Engineer: The target is small ribosomal subunit protein uS11 from Nostoc sp.: MARQPTKKSGSKKQKRNVPNGMAYIQSTFNNSIVTITDQNGDVISWASAGSSGFKGAKKGTPFAAQTAAESAARRAIDQGMRQIEVMVSGPGAGRETAIRALQGAGLEITLIRDITPIPHNGCRPPKRRRV

The starting design is a 68-residue minibinder: GFSPEEERLFRRLVELLEELIRRMNRIMDRFAEEGLDDEAMIRELDRLYMRAVSQPEMRRVMREVAAR

Here is the predicted structure of the unmutated complex.
């Protein structure tokens, strides 16, 4: 019975020429997701608190968001990324720490936009009753 | 501020990403509740994410945002 030899992937990381891109930080109370794309919107790297191993309420912490952003940024930098524009949305505690983590990993942030949609006050009754 | 077209575009992007996060949270909760392997959970999340960002609407929306 023939066994396939175990290959160690020893290839050097190749830098793709993707010096500029976009980062999308979607922060919620339960999780954060960081997506990095090129200028065409094609995803280069991504991470979330969950894909970084955080569970339950810890997924919504600033530390979990920092870890996700660092992971996504590191992989983008490996592909030659230098500058990003950041689109941030959501109320979660981790959005600022994620932004700082992108900078700390070595990406230059040229623009930050808060794209959080304006909420409508029609999804549920505002009434509260106490007896 | 944003033009009406930009507001609609950004709202759609956020809606798609929020739905993706909700699906990811359901997977993570299921794996935690069932006591399943963390490595398997991460693979399932990766498959979900890659399917979502490959959808024509997600690709179009991200491309349009990047062009702005």
């Amino acid at each position: 019975m023939a066994r396939q030899p175990t290959k160690k992937s020893g290839s050097k990381k190749q830098k793709r020429n993707v010096p500029n891109g976009m980062a999308y930080i979607q922060s919620t109370f339960n999780n954060s997701i960081v997506t990095i794309t090129d200028q065409n919107g094609d995803v280069i790297s991504w991470a979330s608190a969950g894909s970084s191993g955080f569970k339950g309420a810890k997924k919504g912490t600033p530390f979990a968001a920092q870890t996700a952003a660092e992971s996504a940024a590191r992989r983008a930098i490996d592909q030659g990324m230098r500058q990003i524009e950041v689109m941030v949305s959501g109320p979660g505690a981790g959005r600022e720490t994620a932004i700082r983590a992108l900078q700390g990993a070595g990406l230059e942030i040229t623009l930050i936009r808060d794209i959080t949609p304006i909420p409508h006050n029609g999804c549920r009754p505002p009434k509260r009753r106490r007896v | 501020g944003f033009s009406p077209e930009e507001e609609r575009l950004f709202r759609r992007l956020v809606e798609l990403l929020e739905e993706l996060i909700r699906r990811m949270n359901r997977i993570m909760d299921r794996f935690a509740e069932e006591g399943l392997d963390d490595e398997a959970m991460i693979r399932e999340l990766d498959r979900l994410y890659m399917r979502a960002v490959s959808q024509p609407e997600m690709r179009r929306v991200m491309r349009e945002v990047a062009a702005r």

Where does it sit?

Analyst: Its three helices cover target strands bearing Tyr24, Gln26, Ile33, Thr35 and Trp46, and reach loop residues Ile115 and Pro117. All structures and outcomes here are computed, not measured. Substituted residues are always the binder's, and the partners they touch are the target's.

Engineer: Val65 in helix 3 rests on Tyr24. Does Val65→Ala weaken binding?

Analyst: Predicted binding is equivalent, so the parent stays. Alanine still reaches Tyr24, suggesting the extra methyls are dispensable.

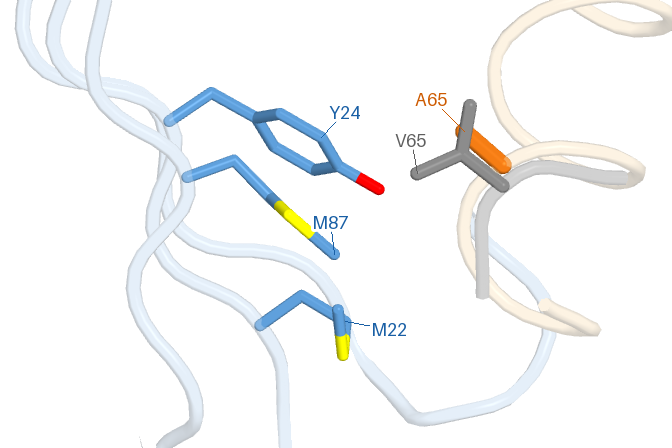
Val65→Ala near Tyr24, with the old side chain gray, the new one orange and target residues blue. Throughout, dashed lines are the polar contacts of just the one model drawn; a bond that most other predictions lack is treated as absent in the text.

Engineer: Loop residue Phe2 touches Ile115, and Arg63 in helix 3 touches Asn40. Would Phe2→Asn with Arg63→Asn hurt the grip?

Analyst: It should hold steady, and neither is kept. Asn2 loses Ile115, but Asn63 hydrogen-bonds to the Asn40 backbone and binder Glu6 pairs with Arg113, perhaps compensating.

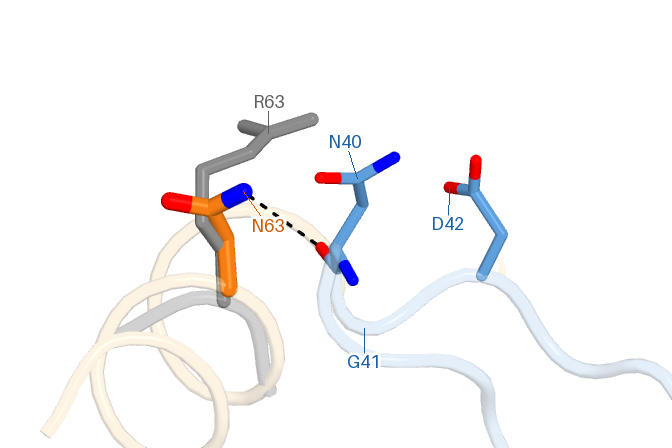
Arg63→Asn beside target Asn40, Gly41 and Asp42.

Engineer: Tyr49 in helix 2 contacts Ile33 and Trp46 and hydrogen-bonds to Thr35. What does Tyr49→Ile do to affinity?

Analyst: It slightly reduces predicted affinity, so tyrosine stays. Isoleucine keeps both hydrophobic partners but loses Thr35, probably for lack of reach and a hydroxyl.

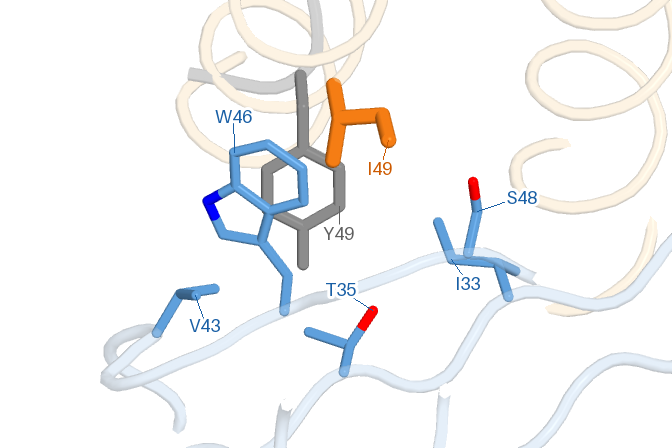
Tyr49→Ile among target Ile33, Thr35 and Trp46.

Engineer: In helix 1, Phe10 meets Ile115 and Leu17 meets Gln26. Which way does Phe10→Tyr with Leu17→Phe shift affinity?

Analyst: Upward, by prediction, and this mutant becomes the parent. Tyr10 keeps Ile115 and adds a hydrogen bond to Arg113, while Phe17 offers Gln26 a broader surface. Either could be responsible.

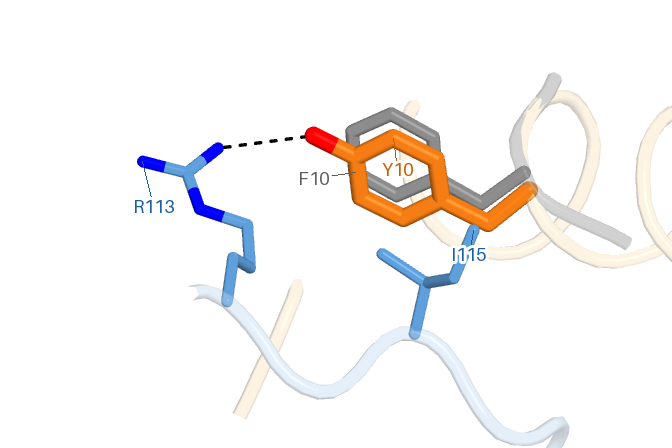
Phe10→Tyr beside target Arg113 and Ile115.

Engineer: Met24 in helix 1 spans Ile33 and Trp46. Would you expect Met24→Ile to help?

Analyst: Modelled engagement is unaffected, so methionine stays. Isoleucine loses Trp46, possibly offset by new packing elsewhere along helix 1.

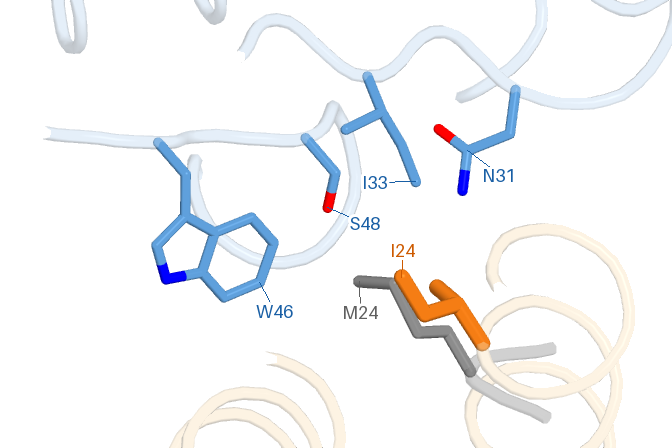
Met24→Ile near target Ile33 and Trp46.

Engineer: Val14 in helix 1 touches Ile115 and Pro117, and Val65 touches Tyr24. After Val14→Thr and Val65→Ala, is binding more or less avid?

Analyst: More avid, the prediction says, and both carry forward. Thr14 retains Pro117 and hydrogen-bonds to Ser89, while Ala65 meets Met87. Since Val65→Ala alone was neutral earlier, the likelier contributor is threonine, which adds a hydroxyl without adding bulk.

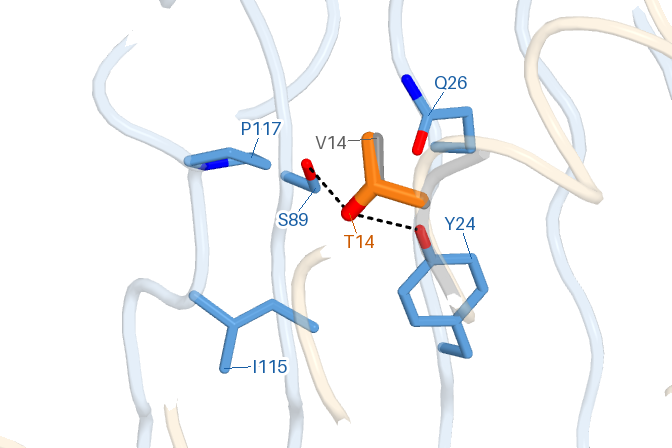
Val14→Thr near target Ser89, Ile115 and Pro117.

Engineer: Asp46 in helix 2 lies against the target's Trp46. Does Asp46→Glu make a weaker binder?

Analyst: A stronger one is predicted, in fact, and it becomes the parent. Glutamate touches the same tryptophan. Its extra methylene may fit better, but the contacts don't explain the gain.

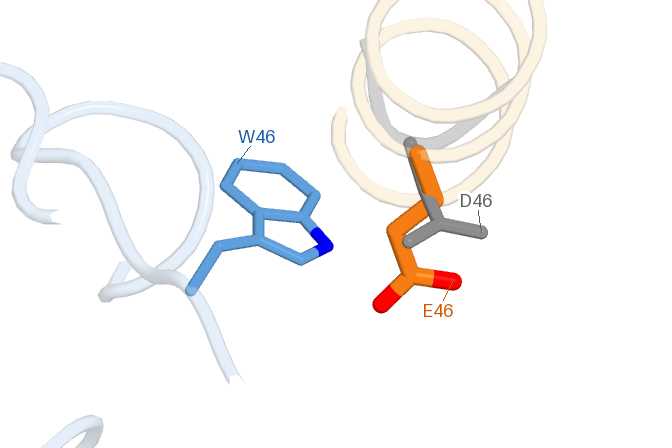
Asp46→Glu against target Trp46.

Engineer: Thr14 bonds to Ser89, while Ala66 in helix 3 only grazes the surface around Met22. Would Thr14→Leu with Ala66→Phe hurt the grip?

Analyst: Yes, predicted binding weakens greatly, and both are dropped. Phe66 gains packing on Met22, Tyr24 and Met87, but the Ser89 bond disappears, as does binder Tyr10's bond to Arg113. The added bulk may displace these polar pairs.

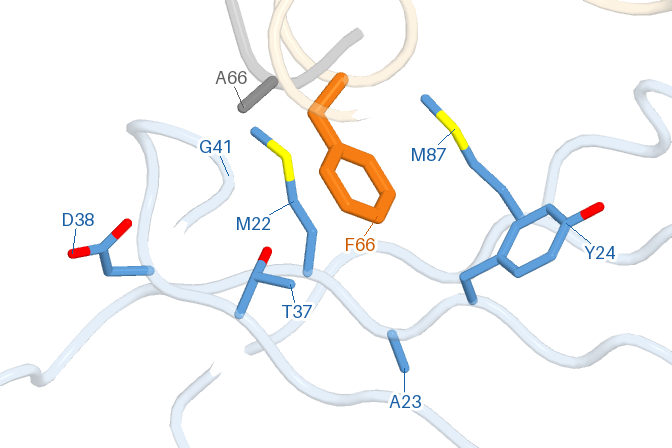
Ala66→Phe among target Met22, Tyr24, Thr37 and Met87.

Engineer: Tyr10 contacts Met87, Arg113 and Ile115, and Thr14 contacts Ser89 and Pro117. What do Tyr10→Ile and Thr14→Tyr do to affinity?

Analyst: They sharply reduce computed affinity, so the parent stands. Ile10 keeps only Ile115, and Tyr14 covers Gln26, Ser89 and Pro117 without hydrogen bonding. Losing the polar bonds at both positions is a plausible cause.

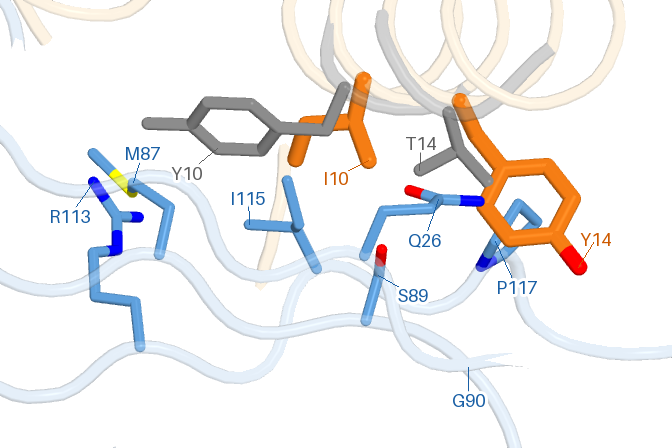
Tyr10→Ile and Thr14→Tyr near target Ser89, Arg113 and Ile115.

Engineer: Phe2 now leans on Arg113 and Ile115, and Phe17 on Gln26. Predict the direction for Phe2→Tyr with Phe17→Leu.

Analyst: Downward; affinity is expected to drop, and neither is kept. Tyr2 adds a bond to the Asp114 backbone, and Leu17 still touches Gln26. Leucine may cover it less well, though the effects aren't separated.

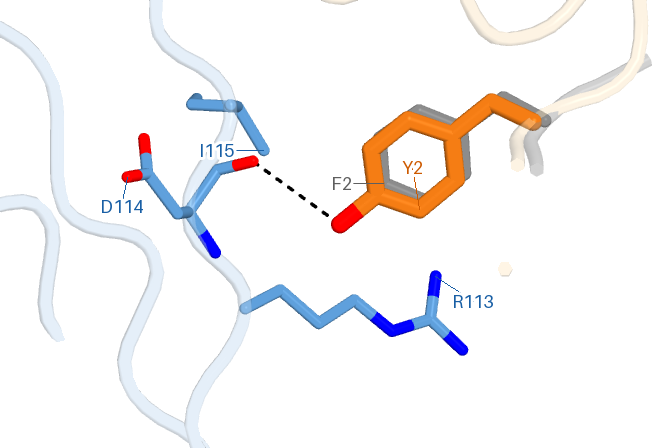
Phe2→Tyr beside target Arg113, Asp114 and Ile115.

Engineer: In helix 2, Ile42 brushes Gly50 and Ser51, and Leu45 sits on Gly50. Would Ile42→Asn with Leu45→Ser help?

Analyst: No, they are predicted to hinder engagement and are discarded. Asn42 remains peripheral, and Ser45 loses Gly50. These polar replacements may also loosen the helical bundle.

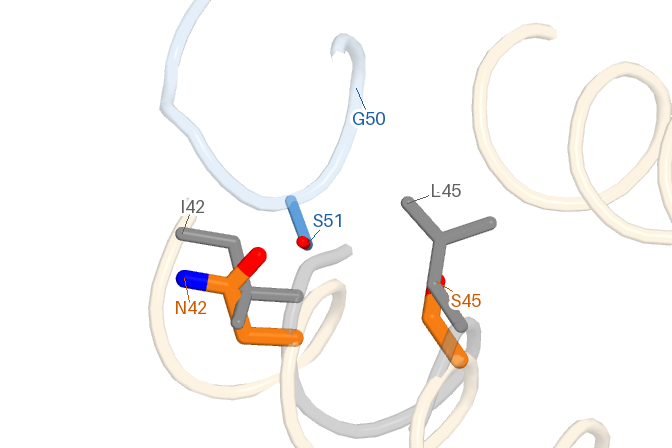
Ile42→Asn and Leu45→Ser near target Gly50 and Ser51.

Engineer: Glu46 touches Trp46, while Ala52 in the same helix has no stable partner. Is binding more or less avid after Glu46→Asp and Ala52→Ser?

Analyst: Apparently neither in the prediction, so the parent remains. Asp46 keeps Trp46, and Ser52 stays unengaged. The contacts don't explain why undoing the earlier gain costs so little.

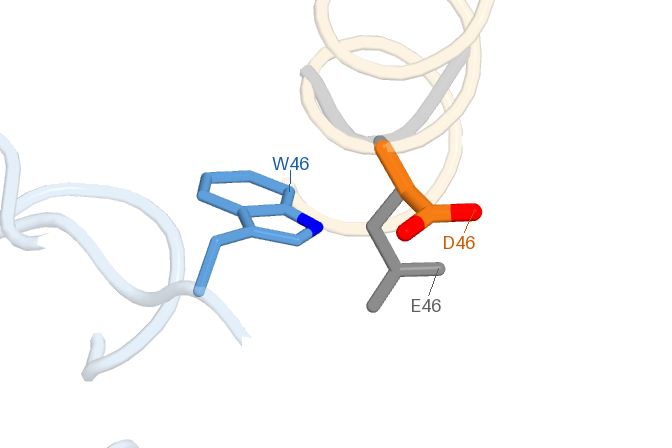
Glu46→Asp against target Trp46.

Engineer: Thr14 holds Ser89 and Pro117, and Phe17 covers Gln26. Do Thr14→Val and Phe17→Leu weaken binding?

Analyst: Yes, predicted binding is far weaker, and neither reversal is kept. Val14 touches Ile115 and Pro117 but cannot hydrogen-bond to Ser89, while Leu17 retains Gln26. The hydroxyl, the ring or both probably matter.

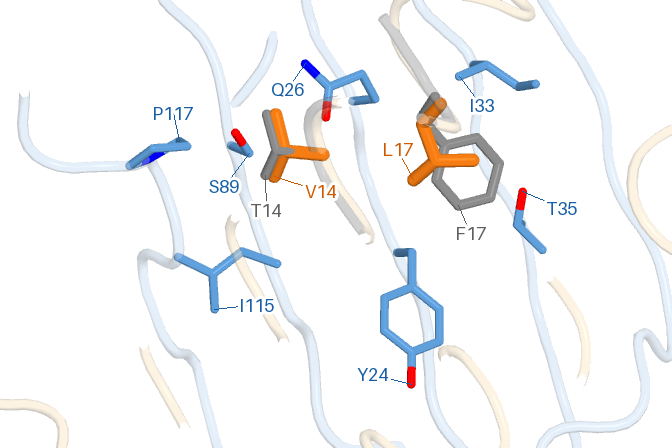
Thr14→Val and Phe17→Leu near target Gln26, Ser89 and Pro117.

Engineer: Met41 in helix 2 skims Gly50, and Glu46 meets Trp46. Would Met41→Asn with Glu46→Tyr hurt the grip?

Analyst: Severely, by prediction, so the parent stays. The mutant cannot be placed reliably on the target, leaving no contacts to interpret.

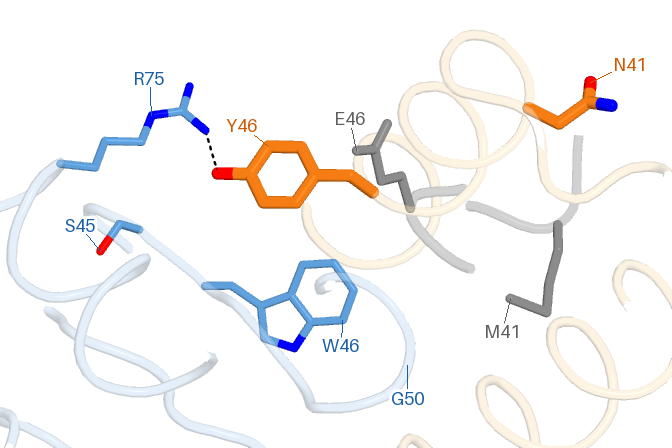
Met41→Asn and Glu46→Tyr with target Trp46 and Gly50.

Engineer: Asn25 in helix 1 hydrogen-bonds to Asn31, and Tyr49 to Thr35. What do Asn25→Thr and Tyr49→Ile do to affinity?

Analyst: They greatly reduce modelled affinity and are dropped. Thr25 preserves its bond, but Ile49 again loses Thr35, and binder Arg8 approaches the like-charged Arg124. Both may contribute, since Tyr49→Ile alone cost little in an earlier parent.

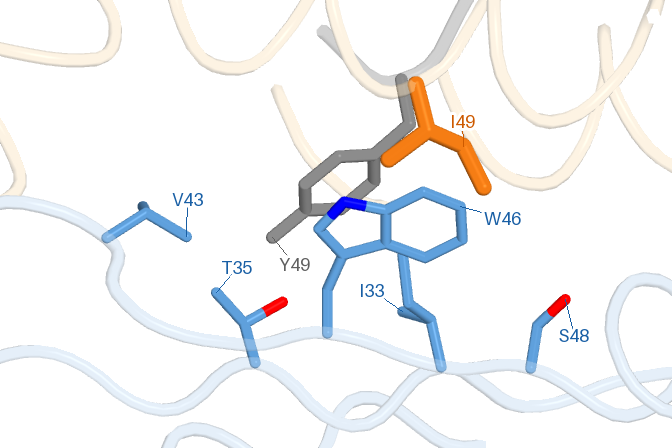
Tyr49→Ile near target Ile33, Thr35 and Trp46.

Engineer: Leu45 rests on Gly50, and Arg63 now hardly reaches the Asn40 loop. Which way does Leu45→Tyr with Arg63→His move affinity?

Analyst: Downward in the prediction, so neither stays. Tyr45 covers Gly50 and Ser51, and His63 bonds to the Asn40 backbone. Packing on target Met87 and Thr28 is lost elsewhere, perhaps because the binder shifts.

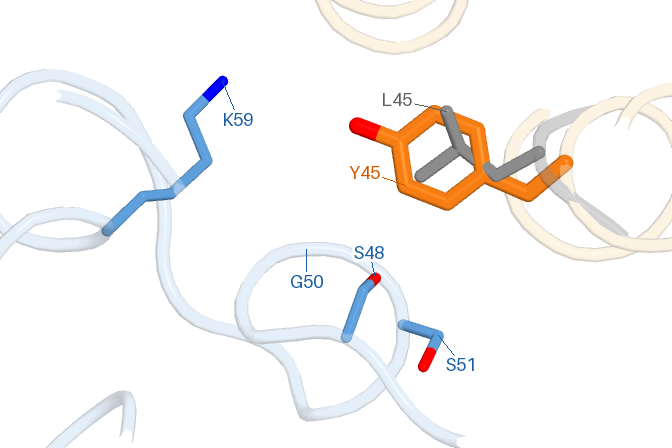
Leu45→Tyr beside target Gly50 and Ser51.

Engineer: Phe2 touches Arg113 and Ile115, and Glu46 touches Trp46. Should Phe2→Tyr with Glu46→Asp help?

Analyst: Predicted engagement is unaffected, and the parent stands. Tyr2 trades its packing for a bond to the Asp114 backbone, and Asp46 bonds to Trp46. Tolerance of Tyr2 here hints that Phe17→Leu caused the loss when those two were paired.

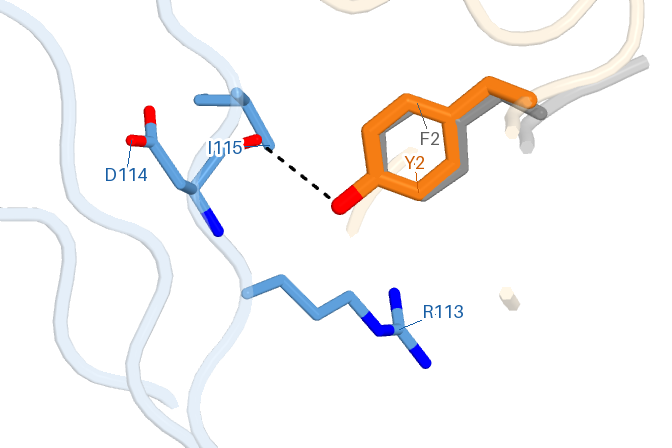
Phe2→Tyr near target Arg113, Asp114 and Ile115.

Engineer: Thr14 contacts Ser89 and Pro117, while Glu33 in helix 1 has no regular partner. After Thr14→His and Glu33→Arg, is binding more or less avid?

Analyst: Less avid, as modelled, so both are discarded. His14 hydrogen-bonds to Ser89 and Gln26, and Arg33 stays unengaged, but helix 3 loses packing on Tyr24. Histidine may be too large, though the charge reversal could also matter.

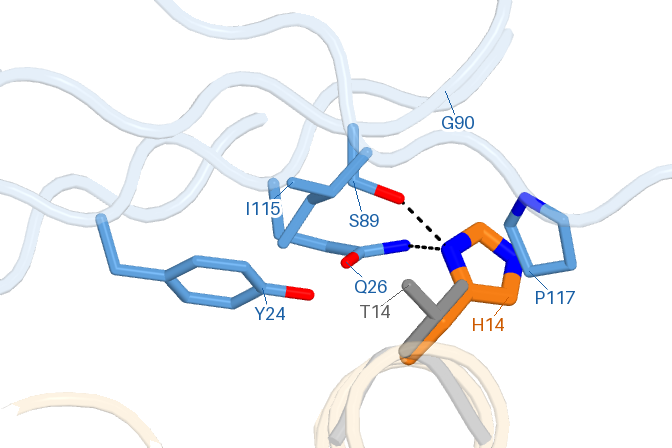
Thr14→His among target Gln26, Ser89 and Pro117.

Engineer: Phe31 in helix 1 makes no lasting target contact. Does Phe31→Ala make a weaker binder?

Analyst: Just an equivalent one, by prediction, so it isn't adopted. Alanine also lacks a partner, suggesting this position contributes little to the interface.

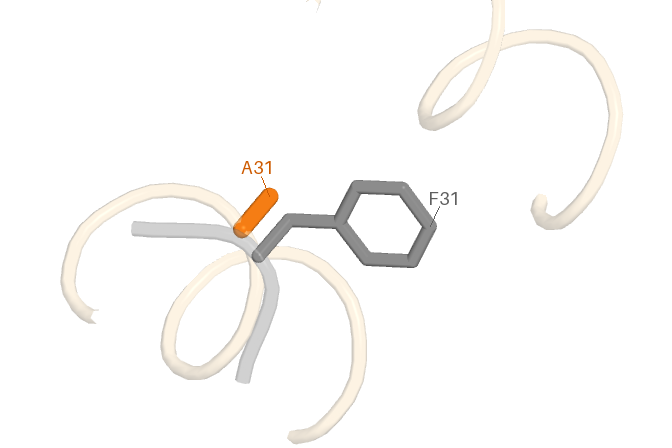
Phe31→Ala, with no target residue close enough to draw.

Engineer: Which design is best overall?

Analyst: The one carrying Phe10→Tyr, Val14→Thr, Leu17→Phe, Asp46→Glu and Val65→Ala. It is predicted to bind far better than the start, with moderate confidence in its interface: GFSPEEERLYRRLTELFEELIRRMNRIMDRFAEEGLDDEAMIRELERLYMRAVSQPEMRRVMREAAAR

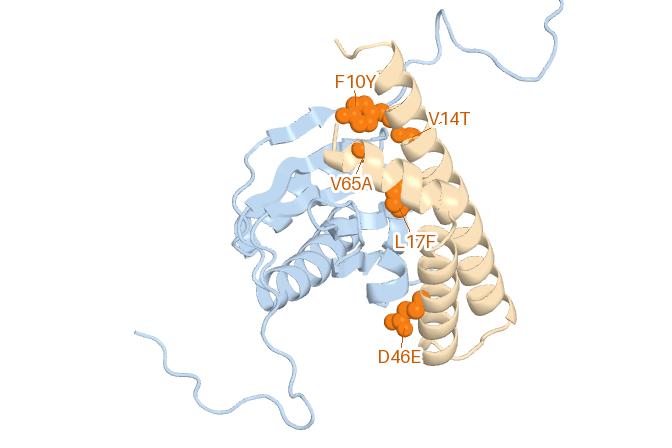
The final complex, with the target pale blue, the binder pale orange and substituted side chains as orange spheres.

Engineer: What does this target want from a binder?

Analyst: The predictions favor hydrophobic packing interspersed with well-placed hydroxyls. On helix 1, that means tyrosine at 10 for Arg113 and Ile115, a small polar threonine at 14 for Ser89, and an aromatic ring at 17 for Gln26, with nonpolar residues at 20, 21 and 24 covering Ile33. On helix 2, they favor leucine at 45 against Gly50, tyrosine at 49 for Thr35, and an acidic residue at 46 against Trp46, with mixed evidence preferring glutamate. Alanine suffices at 65.

They disfavor bulk at 14, removing the hydroxyls at 10, 14 or 49, and making positions 41, 42 and 45 polar, although most of that evidence comes from paired substitutions. Larger side chains that add contacts also fare poorly when existing ones are lost in exchange.